Researcher: The target is a DUF3575 domain-containing protein from Cyclobacterium, possibly just one domain of it: MAQGEFSKINTYASIGAVPGLEALMNVEILINDGGYLTWYGRAGLGYSGIILAEGGPGVLAAMTLLTGKKNHHLELNGGAFVGYDNYHDDTFVLPSLDLGYRFQKPSGGILFKVKAGILGLGLGLGYSF

The starting binder is an antibody Fv, numbered sequentially along each chain: VH: EVKLEESGGGLVQPGGSMKLSCVASGFNFDDYDMNWVRQSPEKGLEWVAEIDFLDDEDVTYYAESVKGRFTISSDKSKRSVYLQMNNLRAEDTGIYFCSLESFSTQYWGQGTLVTVSS VL: QAVVTQESALTTSPGETVTLTCRSSTGAAAIFNVFNWVQEKPDHLFTGLIGGLLLRAPGVPARFSGSLIGDKAALTITGAQTDDEAIYFCALRSKNTLVFGGGTKLTVL

The two are predicted to dock like this:
């Protein structure tokens, strides 16, 4: 019988669109594992914005909540992106709030997710250590 | 209609070994995970071990007090879960229950008594 | 590791509402923890009542409900009956552990 270990670090690329835009590289670090409720701190680096309004490179700080203890999880994510808009020469902040599905094995391996949020639909693909 | 029946308990000397069995019926095996829980006057209810049935593998977990001495396993064709107990100690004495668990539901057997005494 | 604390005993009367509580030593609010509730009757007859903090198991009477009160998980019996006299355990469920409280003996007089 295999004995699983909980993932402490996740890495993934995420993209999203409409009405916002997102292209991020993300790291999640385990904060609390309550069994059916797992909390990660998330940091992202890349590009985000709102089509026809503001956008640019920046960083995301967020929290990720996963439900379920097996392979399939409901995901809730919330945080903020701070970026710099080169066209307007100005710093901006966007809220991030997403609900989605994540595939993530307790033992680690390929991680993928789909999400829907206030900035649109998105996908993620990466690895759970 | 869910039925759980433990067996294999009895009297054993310290340092001895014993294997408990749990036969489970009346449910979809893939919808639940299996636990062993023991009850004693000194410690009350104490979780012992768990086997979780994932899509492509089973994952096991153990209480610190039994890690390295106890092994949980299953035979889905016989609808059975087992607890192999080695190097038994007096503090392992108690009534051992198997329990099915889902997010909303827990089913329990009637228990089998294990006594570790010289 | 976590310690789960419950009242040792409570007394109520038929028809009254009684609330049992359950707290984790980890200090996190109950919304970050998953608690289950189990009833024990003589002789060692265990029945799962509540899973996932809030969800009543199939066949469990509606007078049993799970809730959150501050940082504690709570089991409320609305309109207690004499056959509700039992020992009630809560359990903190994590991915890789399950920790039981000491149990609350409910007496219905």

Where does it sit?

Modeller: Mostly on target loops. The heavy-chain CDRs form salt bridges with the target's Lys69, Lys70 and Lys105, while the framework meets its N-terminus. The light chain lies against the target's Phe6, Gly35, Tyr36 and Trp39. All structures and binding effects here are computed, not measured.

Researcher: What happens with heavy-chain L54D and light-chain N33H/K95S?

Modeller: A large predicted loss. In the parent sequence, the best design so far, heavy-chain Leu54 packs against target Lys70, Asn71 and Pro106, and light-chain Lys95 against Phe6, Gly35 and Lys69. Light-chain Asn33 has no stable contact. The variant cannot be placed reliably, and no single change can be blamed.

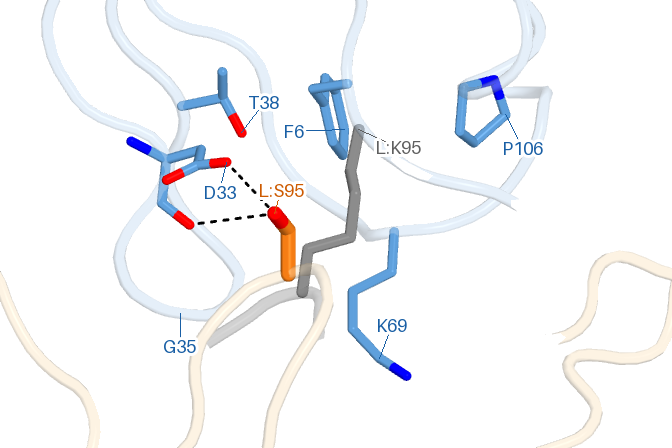
Light-chain K95S near target Phe6, Gly35 and Lys69, with the old side chain gray, the new one orange and target residues blue. Dashes in these pictures mark polar contacts in a single prediction; some don't hold up in repeat predictions, and the text doesn't count them.

Researcher: And heavy-chain E50L/L54F/D55E, in CDR-H2?

Modeller: The modelled interface deteriorates. Glu50 forms a salt bridge with target Lys69, which leucine cannot keep. The other changes enlarge Leu54 and lengthen Asp55, a hydrogen-bond partner of target Asn71 and His72. Any of these could matter, as the variant's pose is uncertain.

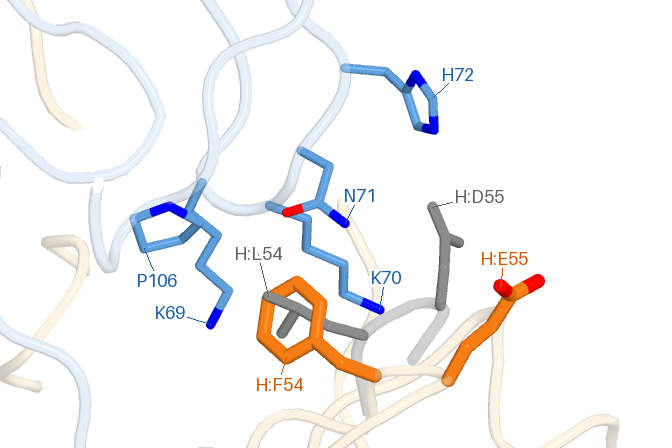
Heavy-chain L54F/D55E laid onto the parent's pose, near target Lys70, Asn71, His72 and Pro106.

Researcher: What about heavy-chain D52Q alone?

Modeller: It is predicted to impair binding. Asp52 in CDR-H2 also pairs with target Lys69. Glutamine is neutral and longer, and may fit this spot poorly, though no dependable pose emerges to show how.

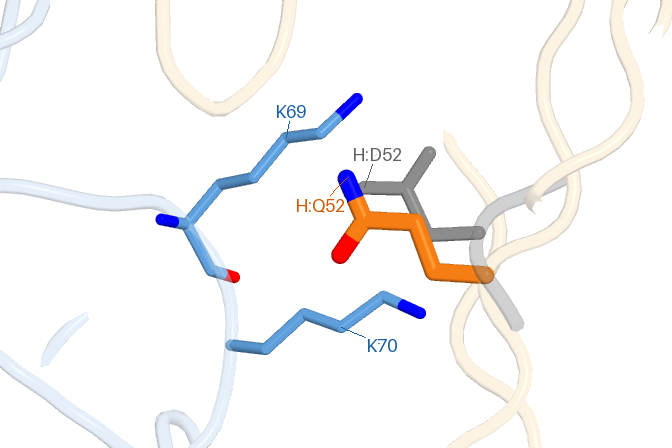
Heavy-chain D52Q beside target Lys69 and Lys70.

Researcher: How does light-chain F32I/K95S fare?

Modeller: The predicted effect is positive. In CDR-L1, Phe32 packs against target Trp39; Ile32 keeps that contact and adds packing and a backbone hydrogen bond with Asn32. In CDR-L3, Ser95 trades the lysine's packing for a hydrogen bond to target Asp33. Either could help, and both enter the parent sequence.

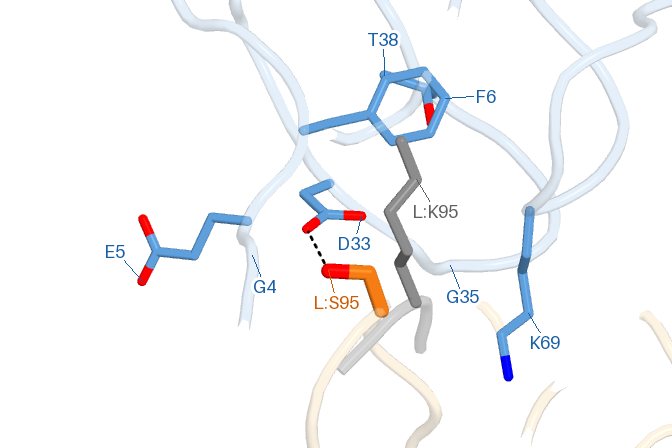
Light-chain K95S among target Phe6, Asp33, Gly35 and Lys69.

Researcher: What does light-chain R93I do?

Modeller: The modelled interface deteriorates sharply, leaving no trustworthy pose. Arg93 in CDR-L3 lies against target Tyr36 but close to the like charge of Lys69. Removing that charge might seem helpful, yet a short, branched isoleucine may be unable to replace arginine's long contact with the ring.

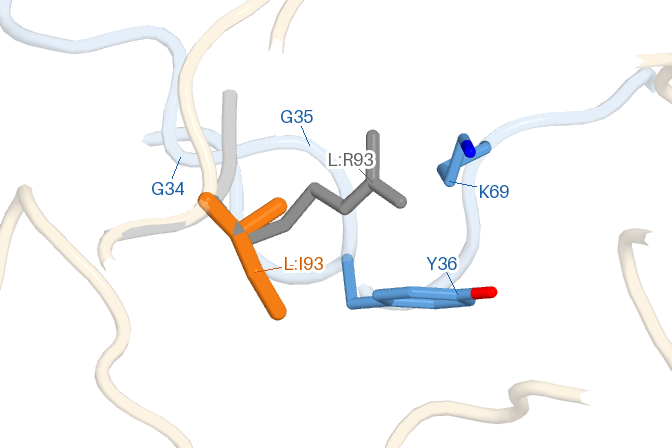
Light-chain R93I laid onto the parent's pose, near target Gly35, Tyr36 and Lys69.

Researcher: And heavy-chain Y32A/D33I with light-chain R93L?

Modeller: The predicted loss is large, and the binder's placement is unclear. In CDR-H1, Tyr32 only grazes target Lys70, but Asp33 bridges Lys69 and Lys70 and hydrogen-bonds to Tyr36. Isoleucine can do neither. Light-chain Arg93 is also replaced, so the causes cannot be separated.

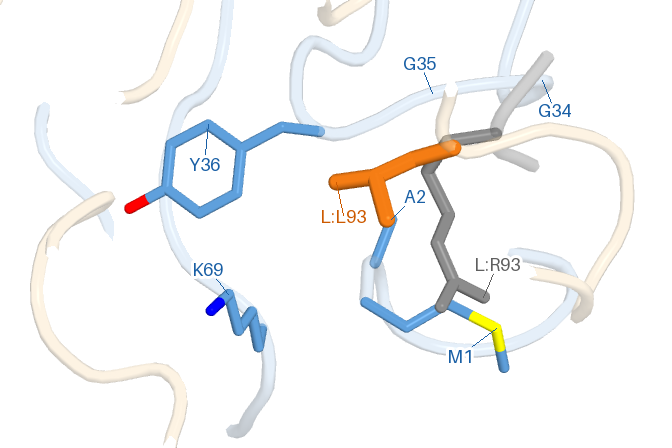
Light-chain R93L near target Gly35, Tyr36 and Lys69.

Researcher: What about light-chain S94N?

Modeller: The predicted effect is strongly negative. Serine and asparagine alike only brush target Asp33, Gly34 and Gly35, so the contacts do not explain it. Perhaps the larger side chain disturbs the shape of CDR-L3.

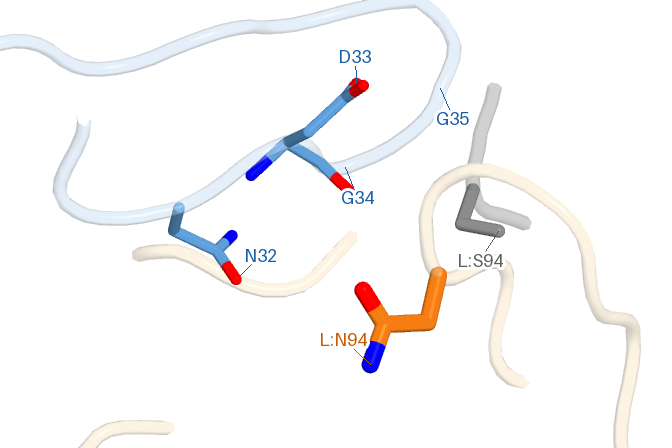
Light-chain S94N beside target Asp33, Gly34 and Gly35.

Researcher: How about heavy-chain L54D with light-chain I32F/F35I?

Modeller: That is predicted to impair binding greatly. Heavy-chain Asp54 gives up leucine's packing on target Lys70 and Pro106 and merely skims Asn71. Light-chain Phe32 still packs against target Asn32 and Trp39, its backbone hydrogen bond moving to Trp39. Light-chain position 35 makes no lasting contact either way. Lost nonpolar packing is a plausible cause, but is not isolated.

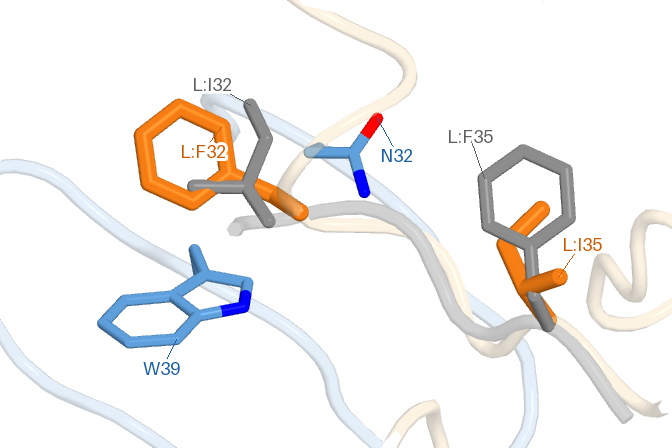
Light-chain I32F/F35I with target Asn32 and Trp39.

Researcher: And heavy-chain F53L?

Modeller: A large predicted loss, with no settled pose. Phe53 hydrogen-bonds to target Lys70 through the backbone, which leucine could also do, so that contact is no explanation. The ring may support the conformation of CDR-H2.

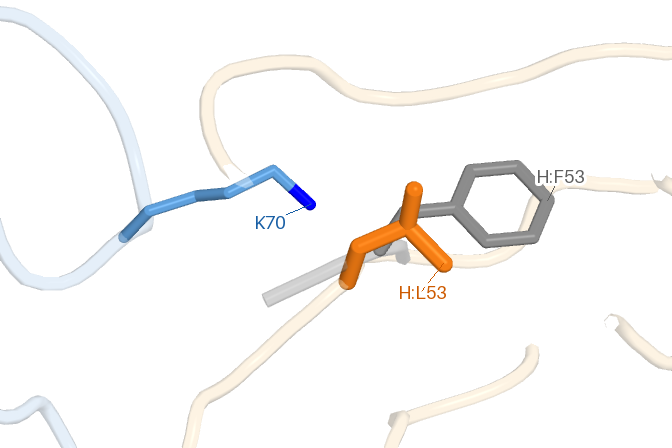
Heavy-chain F53L beside target Lys70.

Researcher: What does heavy-chain D52T do?

Modeller: The modelled interface improves. Thr52 replaces the salt bridge to target Lys69 with a hydrogen bond and packs against Lys70. Heavy-chain Phe29 and Tyr32 gain backbone hydrogen bonds to Lys70, and light-chain Ser94 settles against target Asp33. Given the glutamine result, compact polar shape seems to count for more here than charge. Thr52 joins the parent sequence.

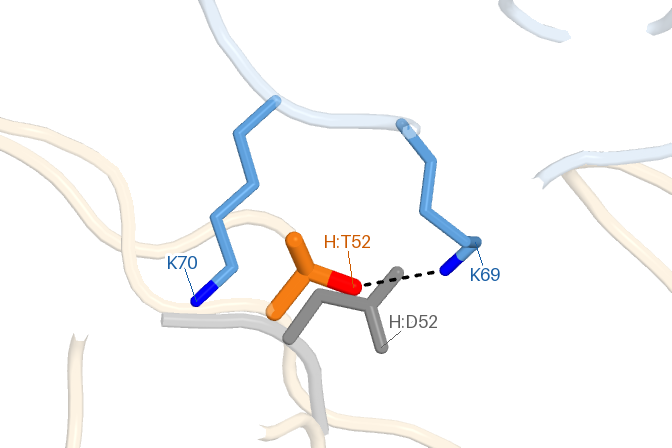
Heavy-chain D52T beside target Lys69 and Lys70.

Researcher: What about heavy-chain F29R/D30G/E101K?

Modeller: The predicted effect is heavily negative. Phe29 and Asp30 make backbone hydrogen bonds to target Lys70, while Glu101 in CDR-H3 packs and makes a backbone hydrogen bond with Tyr36. The changes add considerable positive charge facing a lysine-rich site, so repulsion is plausible, but the pose is too uncertain to tell.

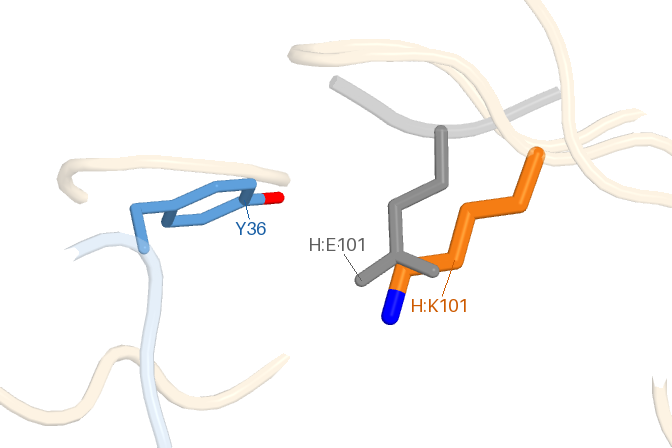
Heavy-chain E101K beside target Tyr36.

Researcher: And light-chain I32Y?

Modeller: Predicted binding is essentially unchanged. Tyrosine keeps the packing on target Asn32 and Trp39 and the backbone hydrogen bond to Asn32, suggesting that either an aliphatic or an aromatic group serves. The parent sequence keeps isoleucine.

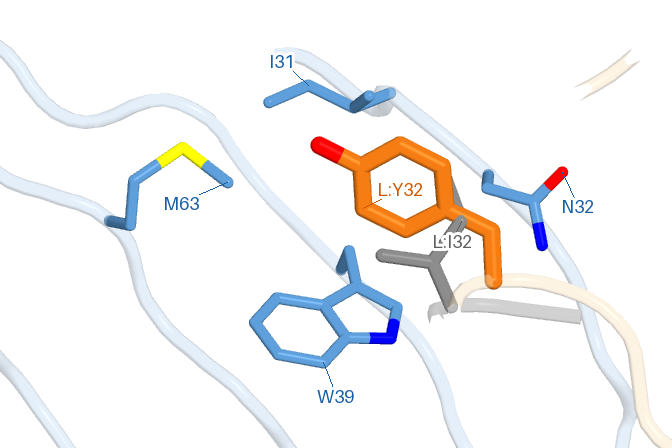
Light-chain I32Y near target Ile31, Asn32, Trp39 and Met63.

Researcher: How does heavy-chain F29Y/S102N with light-chain S95K fare?

Modeller: A predicted gain. The restored light-chain Lys95 keeps serine's contact with target Phe6 and backbone bond to Asp33, and adds a salt bridge to Asp33, a hydrogen bond to Thr38 and packing on Asp33 and Gly35. Heavy-chain Tyr29 retains the backbone bond to target Lys70, and position 102 still hardly meets Tyr36. Heavy-chain Ile51 and Glu57 gain contacts with the target's N-terminus, while Asp30 loses its bond to Lys70. Lys95 shows the clearest local difference, but the credit cannot be divided. All three changes carry forward.

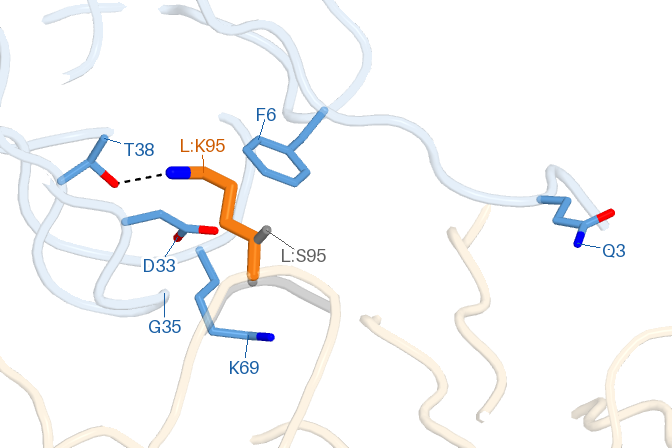
Light-chain S95K among target Phe6, Asp33, Gly35 and Thr38.

Researcher: What about heavy-chain Y32E/L54H/D56Q?

Modeller: The modelled interface deteriorates severely, and no convincing pose remains. Tyr32 makes a backbone bond to target Lys70, Leu54 packs against Lys70 and Pro106, and Asp56 pairs with Lys105. Glutamine cannot form that salt bridge and histidine is more polar than leucine, though their individual costs are unknown.

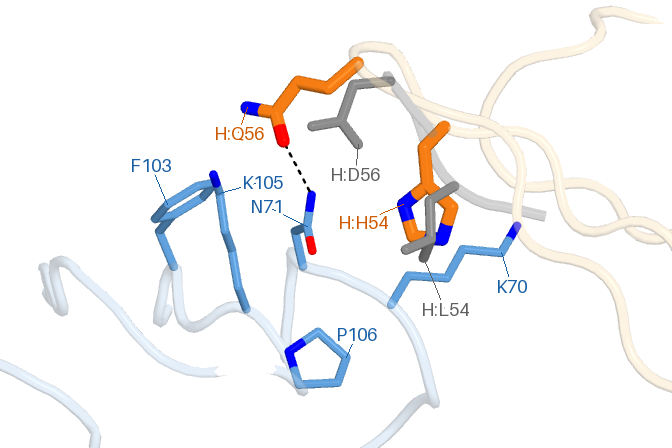
Heavy-chain L54H/D56Q near target Lys70, Asn71, Lys105 and Pro106.

Researcher: And heavy-chain L54G with light-chain K95S?

Modeller: These are predicted to impair binding. Heavy-chain Gly54 has no side chain to pack on target Lys70 and Pro106. Light-chain Ser95 still hydrogen-bonds to target Asp33, but loses the salt bridge and the bond to Thr38. Contacts with target Met1, Gly4 and Phe6 also thin out, although heavy-chain Asp30 and Thr52 regain contact with Lys70. Either change could be responsible.

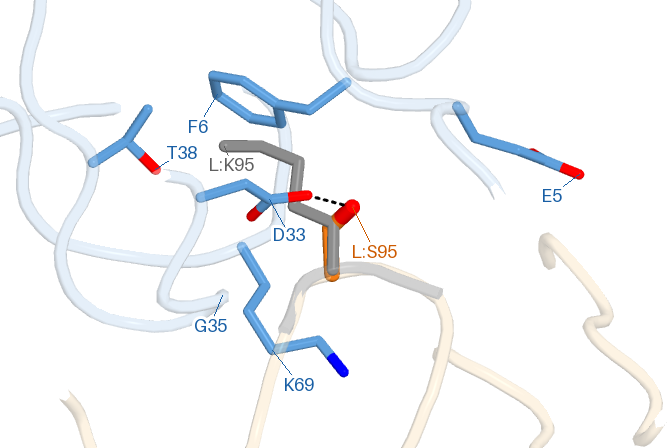
Light-chain K95S near target Phe6, Asp33, Gly35 and Thr38.

Researcher: What does light-chain S94Y do?

Modeller: It gives a large predicted loss. Ser94 packs against target Asp33, whereas the bulkier tyrosine scarcely reaches it. Contacts shift elsewhere too: light-chain Val34 moves from target Gly34 to Tyr36, light-chain Lys95 leaves Phe6, and heavy-chain Asp55 loses its bond to His72. Together with the asparagine result, this suggests the position needs a small residue.

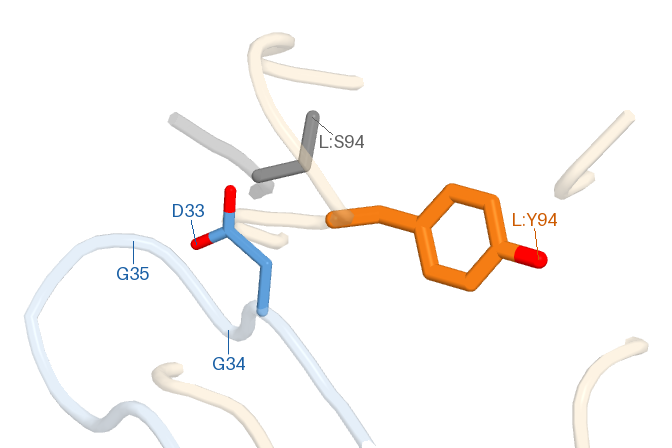
Light-chain S94Y beside target Asp33, Gly34 and Gly35.

Researcher: Which design is best overall?

Modeller: The one with heavy-chain F29Y/D52T/S102N and light-chain F32I, a large predicted gain over the start with a confidently modelled interface: VH: EVKLEESGGGLVQPGGSMKLSCVASGFNYDDYDMNWVRQSPEKGLEWVAEITFLDDEDVTYYAESVKGRFTISSDKSKRSVYLQMNNLRAEDTGIYFCSLENFSTQYWGQGTLVTVSS VL: QAVVTQESALTTSPGETVTLTCRSSTGAAAIINVFNWVQEKPDHLFTGLIGGLLLRAPGVPARFSGSLIGDKAALTITGAQTDDEAIYFCALRSKNTLVFGGGTKLTVL

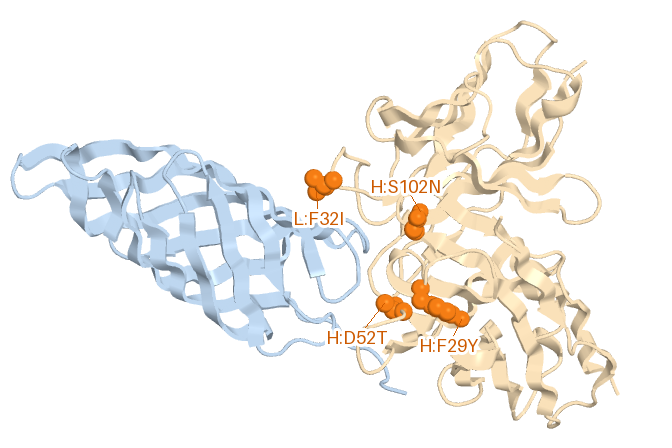
The final complex, with the target pale blue, the binder pale orange and side chains that differ from the start as orange spheres.

Researcher: So what does this target want from a binder?

Modeller: The predictions favor acidic partners for its lysines: heavy-chain Glu50 for Lys69, Asp33 for Lys70 and Asp56 for Lys105. Heavy-chain 52 does best as a compact threonine, although its direct contacts do not persist in the final model. They also favor heavy-chain Phe53, and nonpolar Leu54 against target Lys70 and Pro106. Heavy-chain residues 57 to 61 hold the target's N-terminus, partly through backbone bonds, while Glu101 and Phe103 cover its Tyr36.

On the light chain, they favor isoleucine or tyrosine at 32 against target Trp39, arginine at 93 against Tyr36, and a small serine at 94. Lysine at 95 suits target Asp33, though serine also appears in a variant with a predicted gain.

The changes to avoid on direct evidence are heavy-chain D52Q and F53L, light-chain R93I, and enlarging light-chain Ser94. Replacing heavy-chain Leu54, removing the acids that pair with target lysines, or adding positive charge near them also looks unfavorable, but that evidence comes only from combined changes.